Student: The target is an FHA domain-containing protein from Solirubrobacterales, possibly just one domain of it: MRDPRILDTPTDLKRRLEAERRGVPFVCFRDGEGTQQIIALDPDSDHLSVGRDEGCEVCIGWDERVSRLHARLERSGGSWTVYDGGLSTNGTFLNGERVHGHRVLNDRDQLRFGDTEMSFRDTTQKRSRTVVAGREVDSAAVSPAQRKVLVALCRPYKHHSPFARPASNRDIAGELVLSVESVKSHLRALFAKFDLDDLPQNEKRVRLVEHAFQHGLVRDSEL

The starting design is an 83-residue minibinder: NSSSELEETREEYKEELSNILKNIEKGLKKGKKTSIEAFEDFIDAAEDIEDDIDDDEEEYAFNYAFLDVYEKLRKIVEEAEKQ

The predicted pose of the binder on its target:
Amino acid sequence: MRDPRILDTPTDLKRRLEAERRGVPFVCFRDGEGTQQIIALDPDSDHLSVGRDEGCEVCIGWDERVSRLHARLERSGGSWTVYDGGLSTNGTFLNGERVHGHRVLNDRDQLRFGDTEMSFRDTTQKRSRTVVAGREVDSAAVSPAQRKVLVALCRPYKHHSPFARPASNRDIAGELVLSVESVKSHLRALFAKFDLDDLPQNEKRVRLVEHAFQHGLVRDSEL
Amino acid sequence: NSSSELEETREEYKEELSNILKNIEKGLKKGKKTSIEAFEDFIDAAEDIEDDIDDDEEEYAFNYAFLDVYEKLRKIVEEAEKQ
Repeated sequence: MRDPRILDTPTDLKRRLEAERRGVPFVCFRDGEGTQQIIALDPDSDHLSVGRDEGCEVCIGWDERVSRLHARLERSGGSWTVYDGGLSTNGTFLNGERVHGHRVLNDRDQLRFGDTEMSFRDTTQKRSRTVVAGREVDSAAVSPAQRKVLVALCRPYKHHSPFARPASNRDIAGELVLSVESVKSHLRALFAKFDLDDLPQNEKRVRLVEHAFQHGLVRDSEL
Repeated sequence: NSSSELEETREEYKEELSNILKNIEKGLKKGKKTSIEAFEDFIDAAEDIEDDIDDDEEEYAFNYAFLDVYEKLRKIVEEAEKQ
């Protein structure tokens, strides 16, 4: 990513440290002239638009591969997400994976819009330093059998249709060569793990799919 | 050979910055300096040096040296925070 002739300066790092101390999430990127830009994600705002249009809160006006309205950064439940549910022509990428809908942003996540790379920082997350050191937080929390069930549950979303529905227990059982009872048992464990038991039955499956995609538990390449 | 001169300039700045880092490391080890103060003091000292450079190639050599020594500081702070 970094051109040897475009280096972080002491001033660049000083500004990043100052932004970190303010305790407000921010994004950091370089504009078309190579100048560092830092945009705070104001806690009073629910969303910021990202795009080439000068009216966007995060304006990437120099990058022809960025759509006029390309993506949104949205605040939900104490976290920030990036949303691209078909807004962009060339896609939004989070840590190298194309975004389809909402994805939760973790401290130090790398975003790409067109040719512009952008770092997300949120030093208020209690895991920010541990995540950098330990890297396998969410995938390690789900057993291999549960992970296979999650991927199968999400399979109908391969083409990212907004009308897709979670796979049925029968479809999962057929794909994984398991009994329907075994699939139900795995799903109950997953509902409990992600605190979804209080939802109506039809909502539990949809929310589990949303959770899996938003938190990167199921990757597009697995479908 | 301008490539050789640029490398000599980079090494000279690296030595200067490393001396500043040694003083900061002493403050960290004695408990007289917090991790944040260590980063701020180093960056401020480096910024002061950078401000006196008005040649683009010399500034580039300095910034390269700065990043090398800054990485060492980051590791020193990381180790100090484990203790």

Where do they meet?

Tutor: At a target loop carrying Leu7, Asp8 and Thr9, and the following helix, with Pro10, Thr11, Leu13, Lys14, Leu17 and Arg21. The binder's second helix lies along that helix, and its third covers the loop, Pro10 and Leu13. All structures and effects here come from computation, not experiment. Each mutant is compared with the parent sequence, the best design so far.

Student: What do p.Tyr60Ala and p.Glu81Gln do together?

Tutor: Predicted affinity is lower, and no reliable binding pose emerges. Tyr60, in the third helix, rests against the target's Leu7, while Glu81 has no steady partner. Losing the ring is the likelier cause, though neither mutation is tested alone.

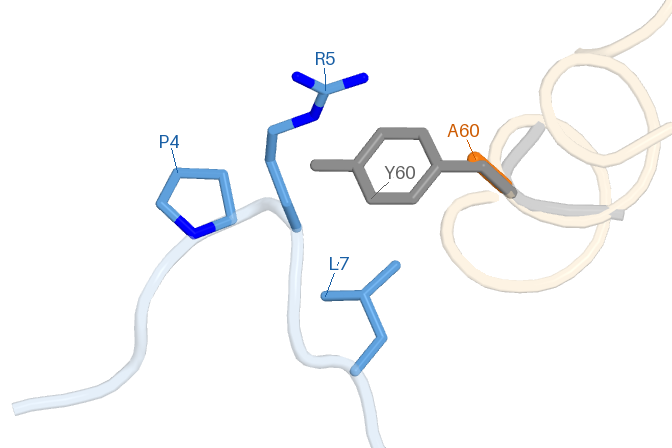
p.Tyr60Ala overlaid on the parent pose near Pro4, Arg5 and Leu7, with the old side chain gray, the new orange and target residues blue. Each close-up shows one of several predicted models, with close polar atoms joined by dashes; a bond that most other predictions lack is treated as absent in the text.

Student: And p.Ile36Gln, in the second helix?

Tutor: It lowers predicted affinity and leaves the pose uncertain. Ile36 has no consistent target contact, so the contacts don't explain this.

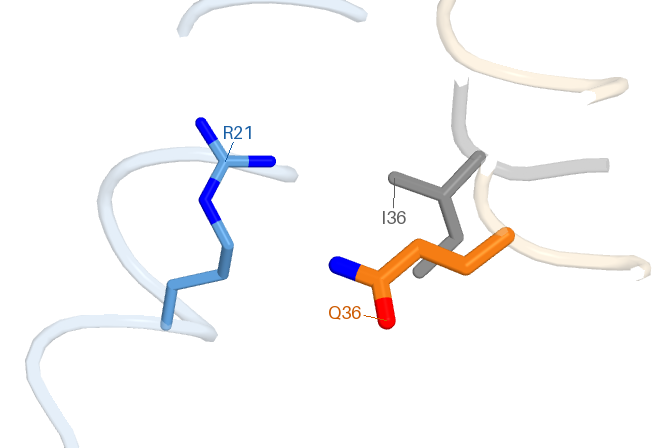
p.Ile36Gln beside the target's Arg21.

Student: What about p.Asp68Glu?

Tutor: Predicted affinity is higher, so this becomes the parent sequence. Neither residue steadily touches the target. Glutamate generally suits helices better than aspartate, so it may stabilize the third helix.

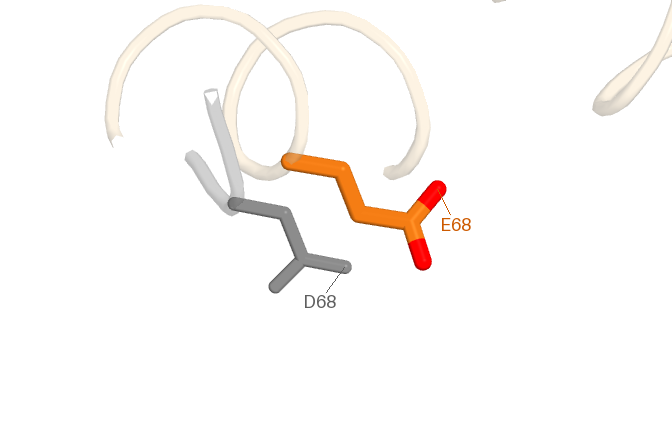
p.Asp68Glu, with no target residue close enough to draw.

Student: Suppose we combine p.Ile36Tyr and p.Tyr64Glu.

Tutor: Predicted affinity is about the same, and the parent stays. Where Ile36 grazes the target's Arg21, tyrosine lies against both Leu17 and Arg21. But Glu64 only brushes the target's Leu7, which Tyr64 covers, and the binder's Glu40 loses its salt bridge to Arg21. Gains and losses may cancel.

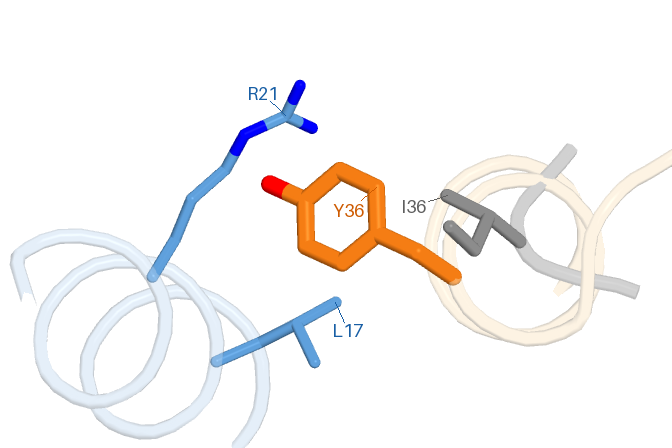
p.Ile36Tyr with the target's Leu17 and Arg21.

Student: And p.Ile36Tyr with p.Glu59Lys?

Tutor: This pair gives higher predicted affinity, and both are kept. Tyr36 again meets the target's Leu17 and Arg21, whose nonpolar stalk and flat charged tip suit a ring. Glu40's bridge again disappears, while the binder's Glu47 gains packing against Pro10. Position 59 makes no steady contact either way, but its charge reversal could still contribute.

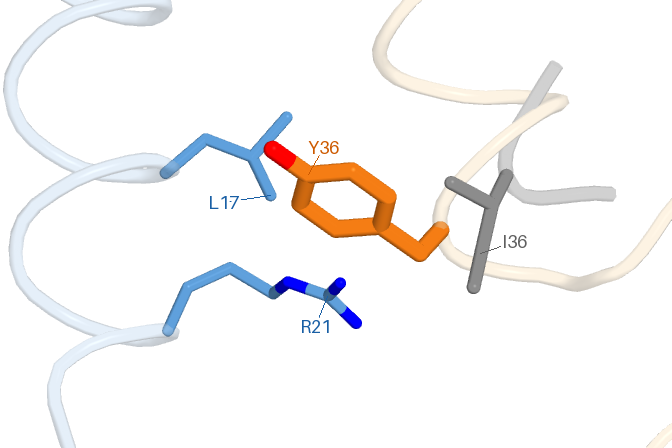
p.Ile36Tyr next to target residues Leu17 and Arg21.

Student: How does p.Ala46Phe fare?

Tutor: Predicted affinity is far lower, with no dependable pose. Ala46, in the second helix, sits against the target's Pro10, where there is probably room for a methyl group but not a ring.

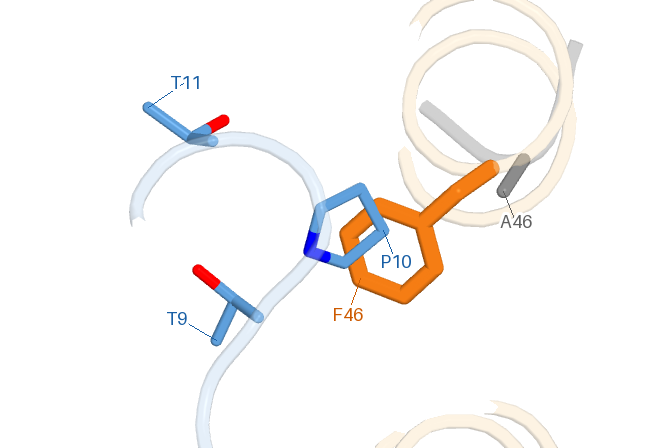
p.Ala46Phe overlaid on the parent pose by the target's Thr9, Pro10 and Thr11.

Student: What happens with p.Ile43Asp?

Tutor: Predicted affinity is much lower, and the complex cannot be placed with confidence. Ile43 nestles among the target's Pro10, Leu13 and Lys14. Burying a charge in that largely greasy patch is presumably costly, even with a lysine nearby.

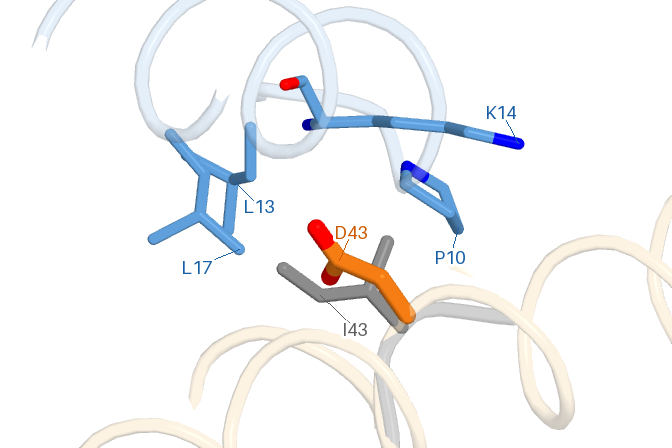
p.Ile43Asp overlaid on the parent pose among the target's Pro10, Leu13, Lys14 and Leu17.

Student: Take p.Tyr36Ser, p.Tyr60Trp and p.Tyr64Phe together.

Tutor: They yield lower predicted affinity. Trp60 keeps the target's Leu7 and adds Arg5, Phe64 still covers Leu7, and the binder's Glu40 regains its bridge to Arg21, packing against it too. Ser36, however, loses Leu17 and scarcely reaches Arg21. That lost cover may outweigh the gains, though the mutations aren't separated.

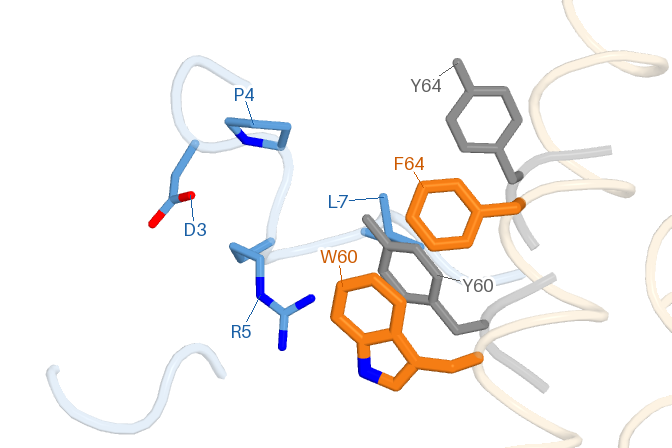
p.Tyr60Trp and p.Tyr64Phe near the target's Arg5 and Leu7.

Student: What of p.Phe62Ala with p.Phe66Tyr?

Tutor: Predicted affinity is far lower, and no trustworthy pose remains. In the third helix, Phe62 skims the target's Pro10, and Phe66 presses against Pro10 and Leu13. A hydroxyl may fit poorly there, or losing the Phe62 ring may loosen the binder.

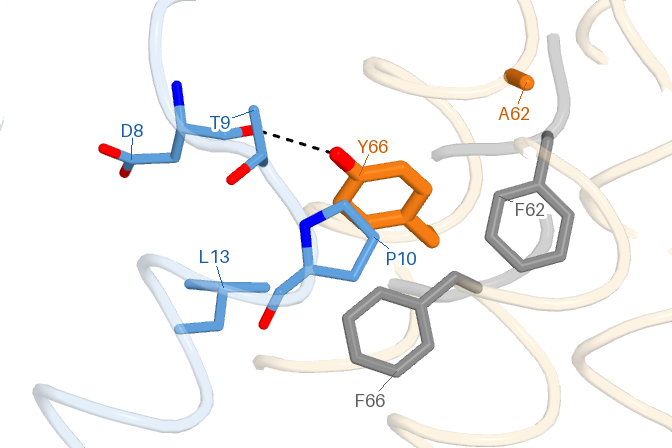
p.Phe66Tyr and p.Phe62Ala near the target's Asp8, Thr9, Pro10 and Leu13.

Student: And p.Ala46Lys?

Tutor: Much lower predicted affinity, without a convincing pose. Lysine and phenylalanine differ in chemistry but are both large, which suggests the space against the target's Pro10 is simply tight.

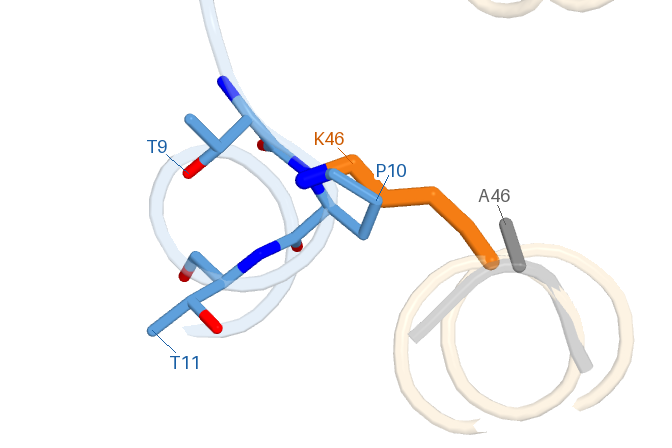
p.Ala46Lys overlaid on the parent pose by the target's Thr9, Pro10 and Thr11.

Student: How about p.Ile43Pro, p.Glu50Leu and p.Tyr60Trp?

Tutor: Predicted affinity ends up far lower, with the pose unresolved. Ile43 normally meets the target's Pro10, Leu13 and Lys14, Glu50 meets Pro10, and Tyr60 meets Leu7. Proline lacks the backbone hydrogen a helix needs, so it is the main suspect, though not isolated.

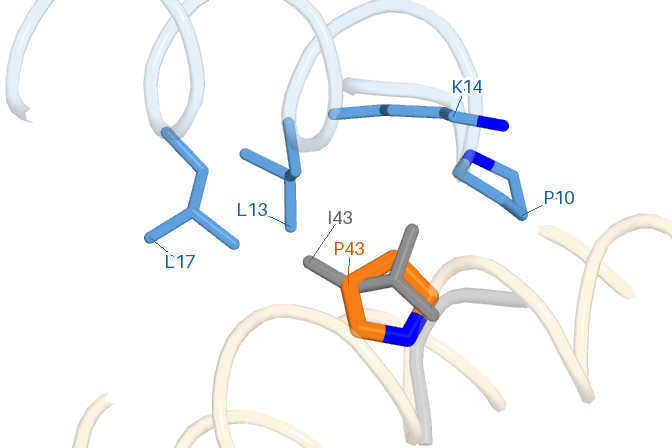
p.Ile43Pro overlaid on the parent pose among the target's Pro10, Leu13, Lys14 and Leu17.

Student: What does p.Glu47Pro do alone?

Tutor: It makes predicted affinity much lower. Glu47 leans on the target's Pro10, hydrogen-bonds to Thr11 and forms a salt bridge with Lys14. Proline keeps none of these and may distort the second helix. The binder's Asn63 also loses its hold on Leu7 and Thr9, suggesting a wider shift.

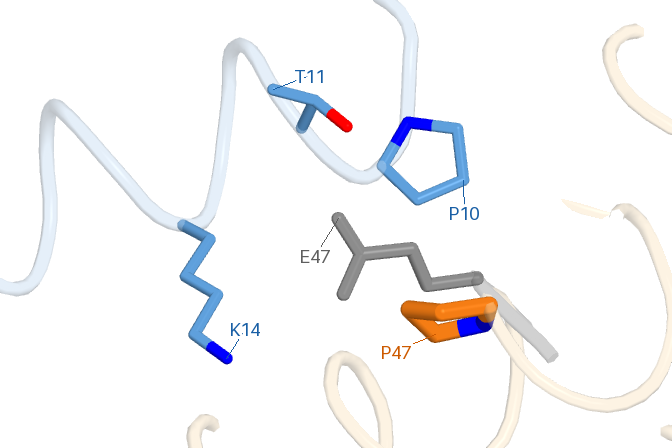
p.Glu47Pro with the target's Pro10, Thr11 and Lys14.

Student: And p.Phe66Trp?

Tutor: Predicted affinity is far lower. Yet Trp66 keeps the target's Pro10 and Leu13, adds Thr9 and hydrogen-bonds to the Asp8 backbone, while the binder's Tyr36 gains a hydrogen bond to Arg21. The contacts don't account for the drop; perhaps the bulkier ring strains the fit.

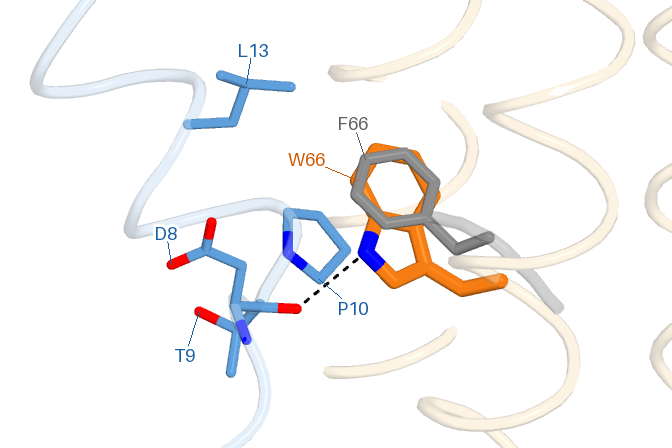
p.Phe66Trp with the target's Asp8, Thr9, Pro10 and Leu13.

Student: What if p.Glu50Pro accompanies p.Phe66Tyr?

Tutor: Predicted affinity is again far lower, and no pose is credible. Both original residues touch the target's Pro10, and Phe66 also touches Leu13. Proline could disrupt the second helix, or tyrosine could crowd the site; either might suffice.

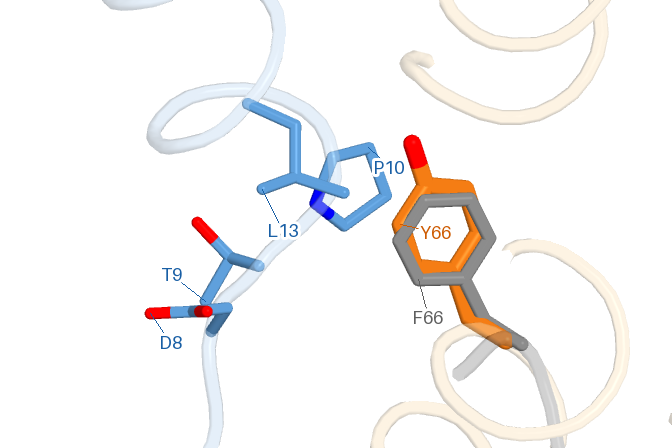
p.Phe66Tyr overlaid on the parent pose near the target's Asp8, Thr9, Pro10 and Leu13.

Student: How does p.Tyr70Ile compare?

Tutor: Its predicted affinity is lower. Tyr70 reaches from the third helix onto the target's Leu13, which the shorter isoleucine hardly touches, so reach seems to matter. Glu40's bridge to the target's Arg21 returns, but the binder's Glu47 and Leu67 lose packing with Pro10 and Asp8, respectively.

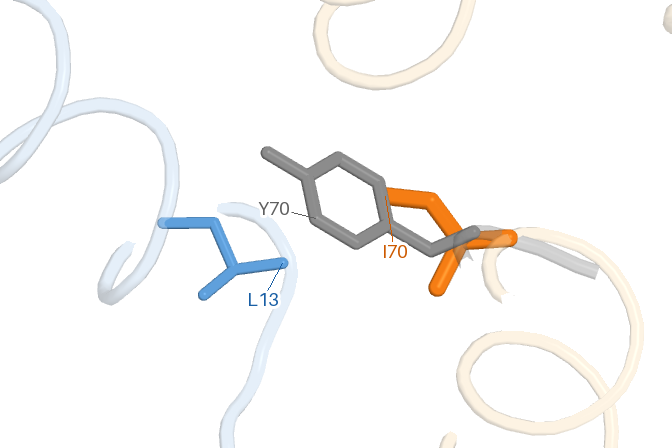
p.Tyr70Ile beside the target's Leu13.

Student: Consider p.Phe39Trp, p.Glu47Asp and p.Asn63Leu.

Tutor: Predicted affinity is much lower, with no reliable pose. In the parent, Phe39 grazes the target's Leu17, Glu47 engages Pro10, Thr11 and Lys14, and Asn63 lies against Leu7 and Thr9. Aspartate may fall short, tryptophan may crowd, or leucine may suit the loop poorly; the blame can't be assigned.

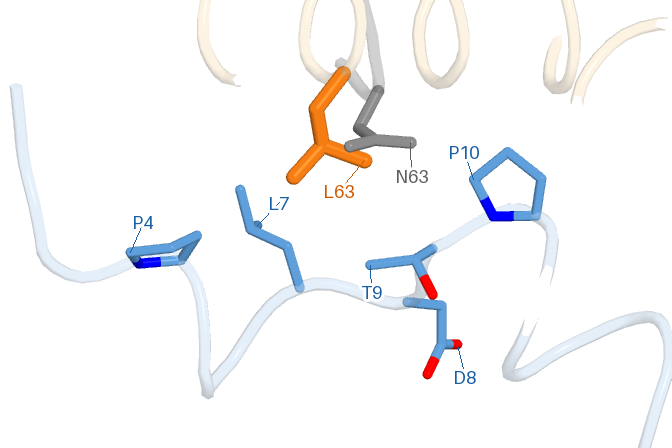
p.Asn63Leu near the target's Leu7, Asp8, Thr9 and Pro10.

Student: What about p.Ser4Glu, p.Ile43Leu and p.Phe66Met?

Tutor: Predicted affinity is higher, and all three enter the parent sequence. Leu43 keeps the target's Leu13 and Lys14 but gives up Pro10, as does the binder's Glu47. Met66 holds Pro10 and Leu13 and adds Thr9. Position 4, in the first helix, has no steady contact before or after. Flexible methionine and helix-friendly leucine may settle in more easily, but no single mutation can take the credit.

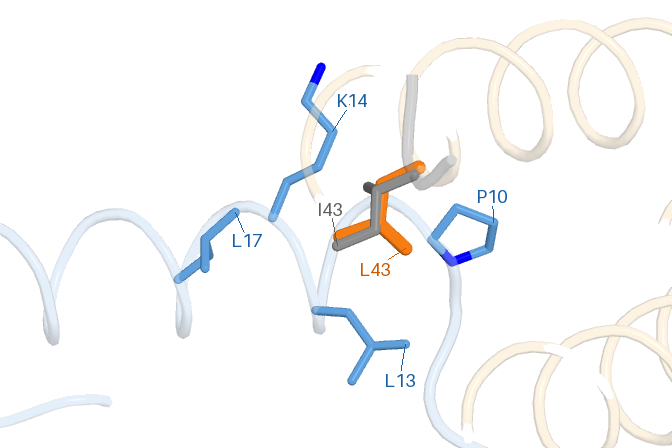
p.Ile43Leu among the target's Pro10, Leu13, Lys14 and Leu17.

Student: And p.Tyr64Glu by itself?

Tutor: Predicted affinity is essentially unchanged, so Tyr64 stays. Glutamate still rests against the target's Leu7, presumably through its carbon stalk, though the binder's Leu67 loses contact with Asp8. The ring appears dispensable here.

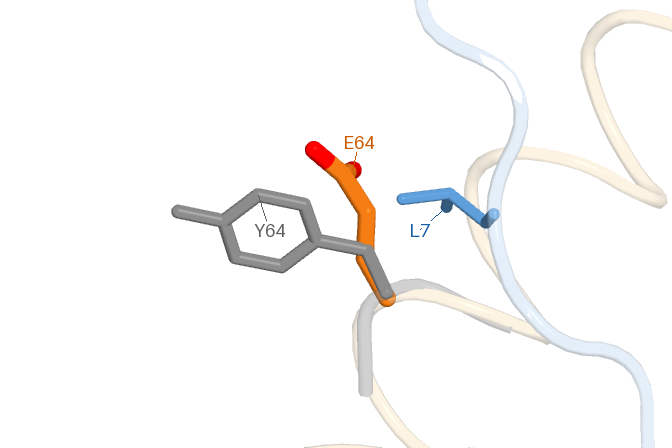
p.Tyr64Glu beside the target's Leu7.

Student: Which design comes out best?

Tutor: The one carrying p.Ser4Glu, p.Ile36Tyr, p.Ile43Leu, p.Glu59Lys, p.Phe66Met and p.Asp68Glu, with a confidently modelled interface and far higher predicted affinity than the start: NSSEELEETREEYKEELSNILKNIEKGLKKGKKTSYEAFEDFLDAAEDIEDDIDDDEEKYAFNYAMLEVYEKLRKIVEEAEKQ

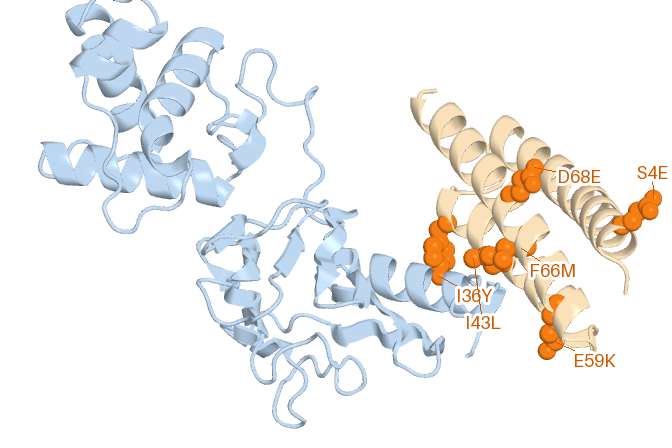
The whole final complex, with the target pale blue, the binder pale orange and side chains that differ from the start as orange spheres.

Student: So what does this target want from a binder?

Tutor: The predictions favor a close nonpolar fit around the target's Pro10 and Leu13: a small alanine at binder position 46, leucine or isoleucine at 43, methionine or phenylalanine at 66, and a long-reaching tyrosine at 70. Alongside, Glu47 and Asp44 pair with the target's Lys14, and Glu47 also hydrogen-bonds to Thr11.

At one edge, Tyr36 and Phe39 cover the target's Leu17, with Tyr36 reaching Arg21; the salt bridge from Glu40 seems expendable. At the other, Tyr60, Asn63, Tyr64 and Leu67 surround the target's Leu7, where 60 probably needs a large side chain and 64 tolerates glutamate.

The predictions disfavor bulk at 46, aspartate at 43, tryptophan and possibly tyrosine at 66, and proline in the second helix. Extra contacts alone don't ensure higher predicted affinity, and a mutation away from the interface, like p.Asp68Glu, can raise it.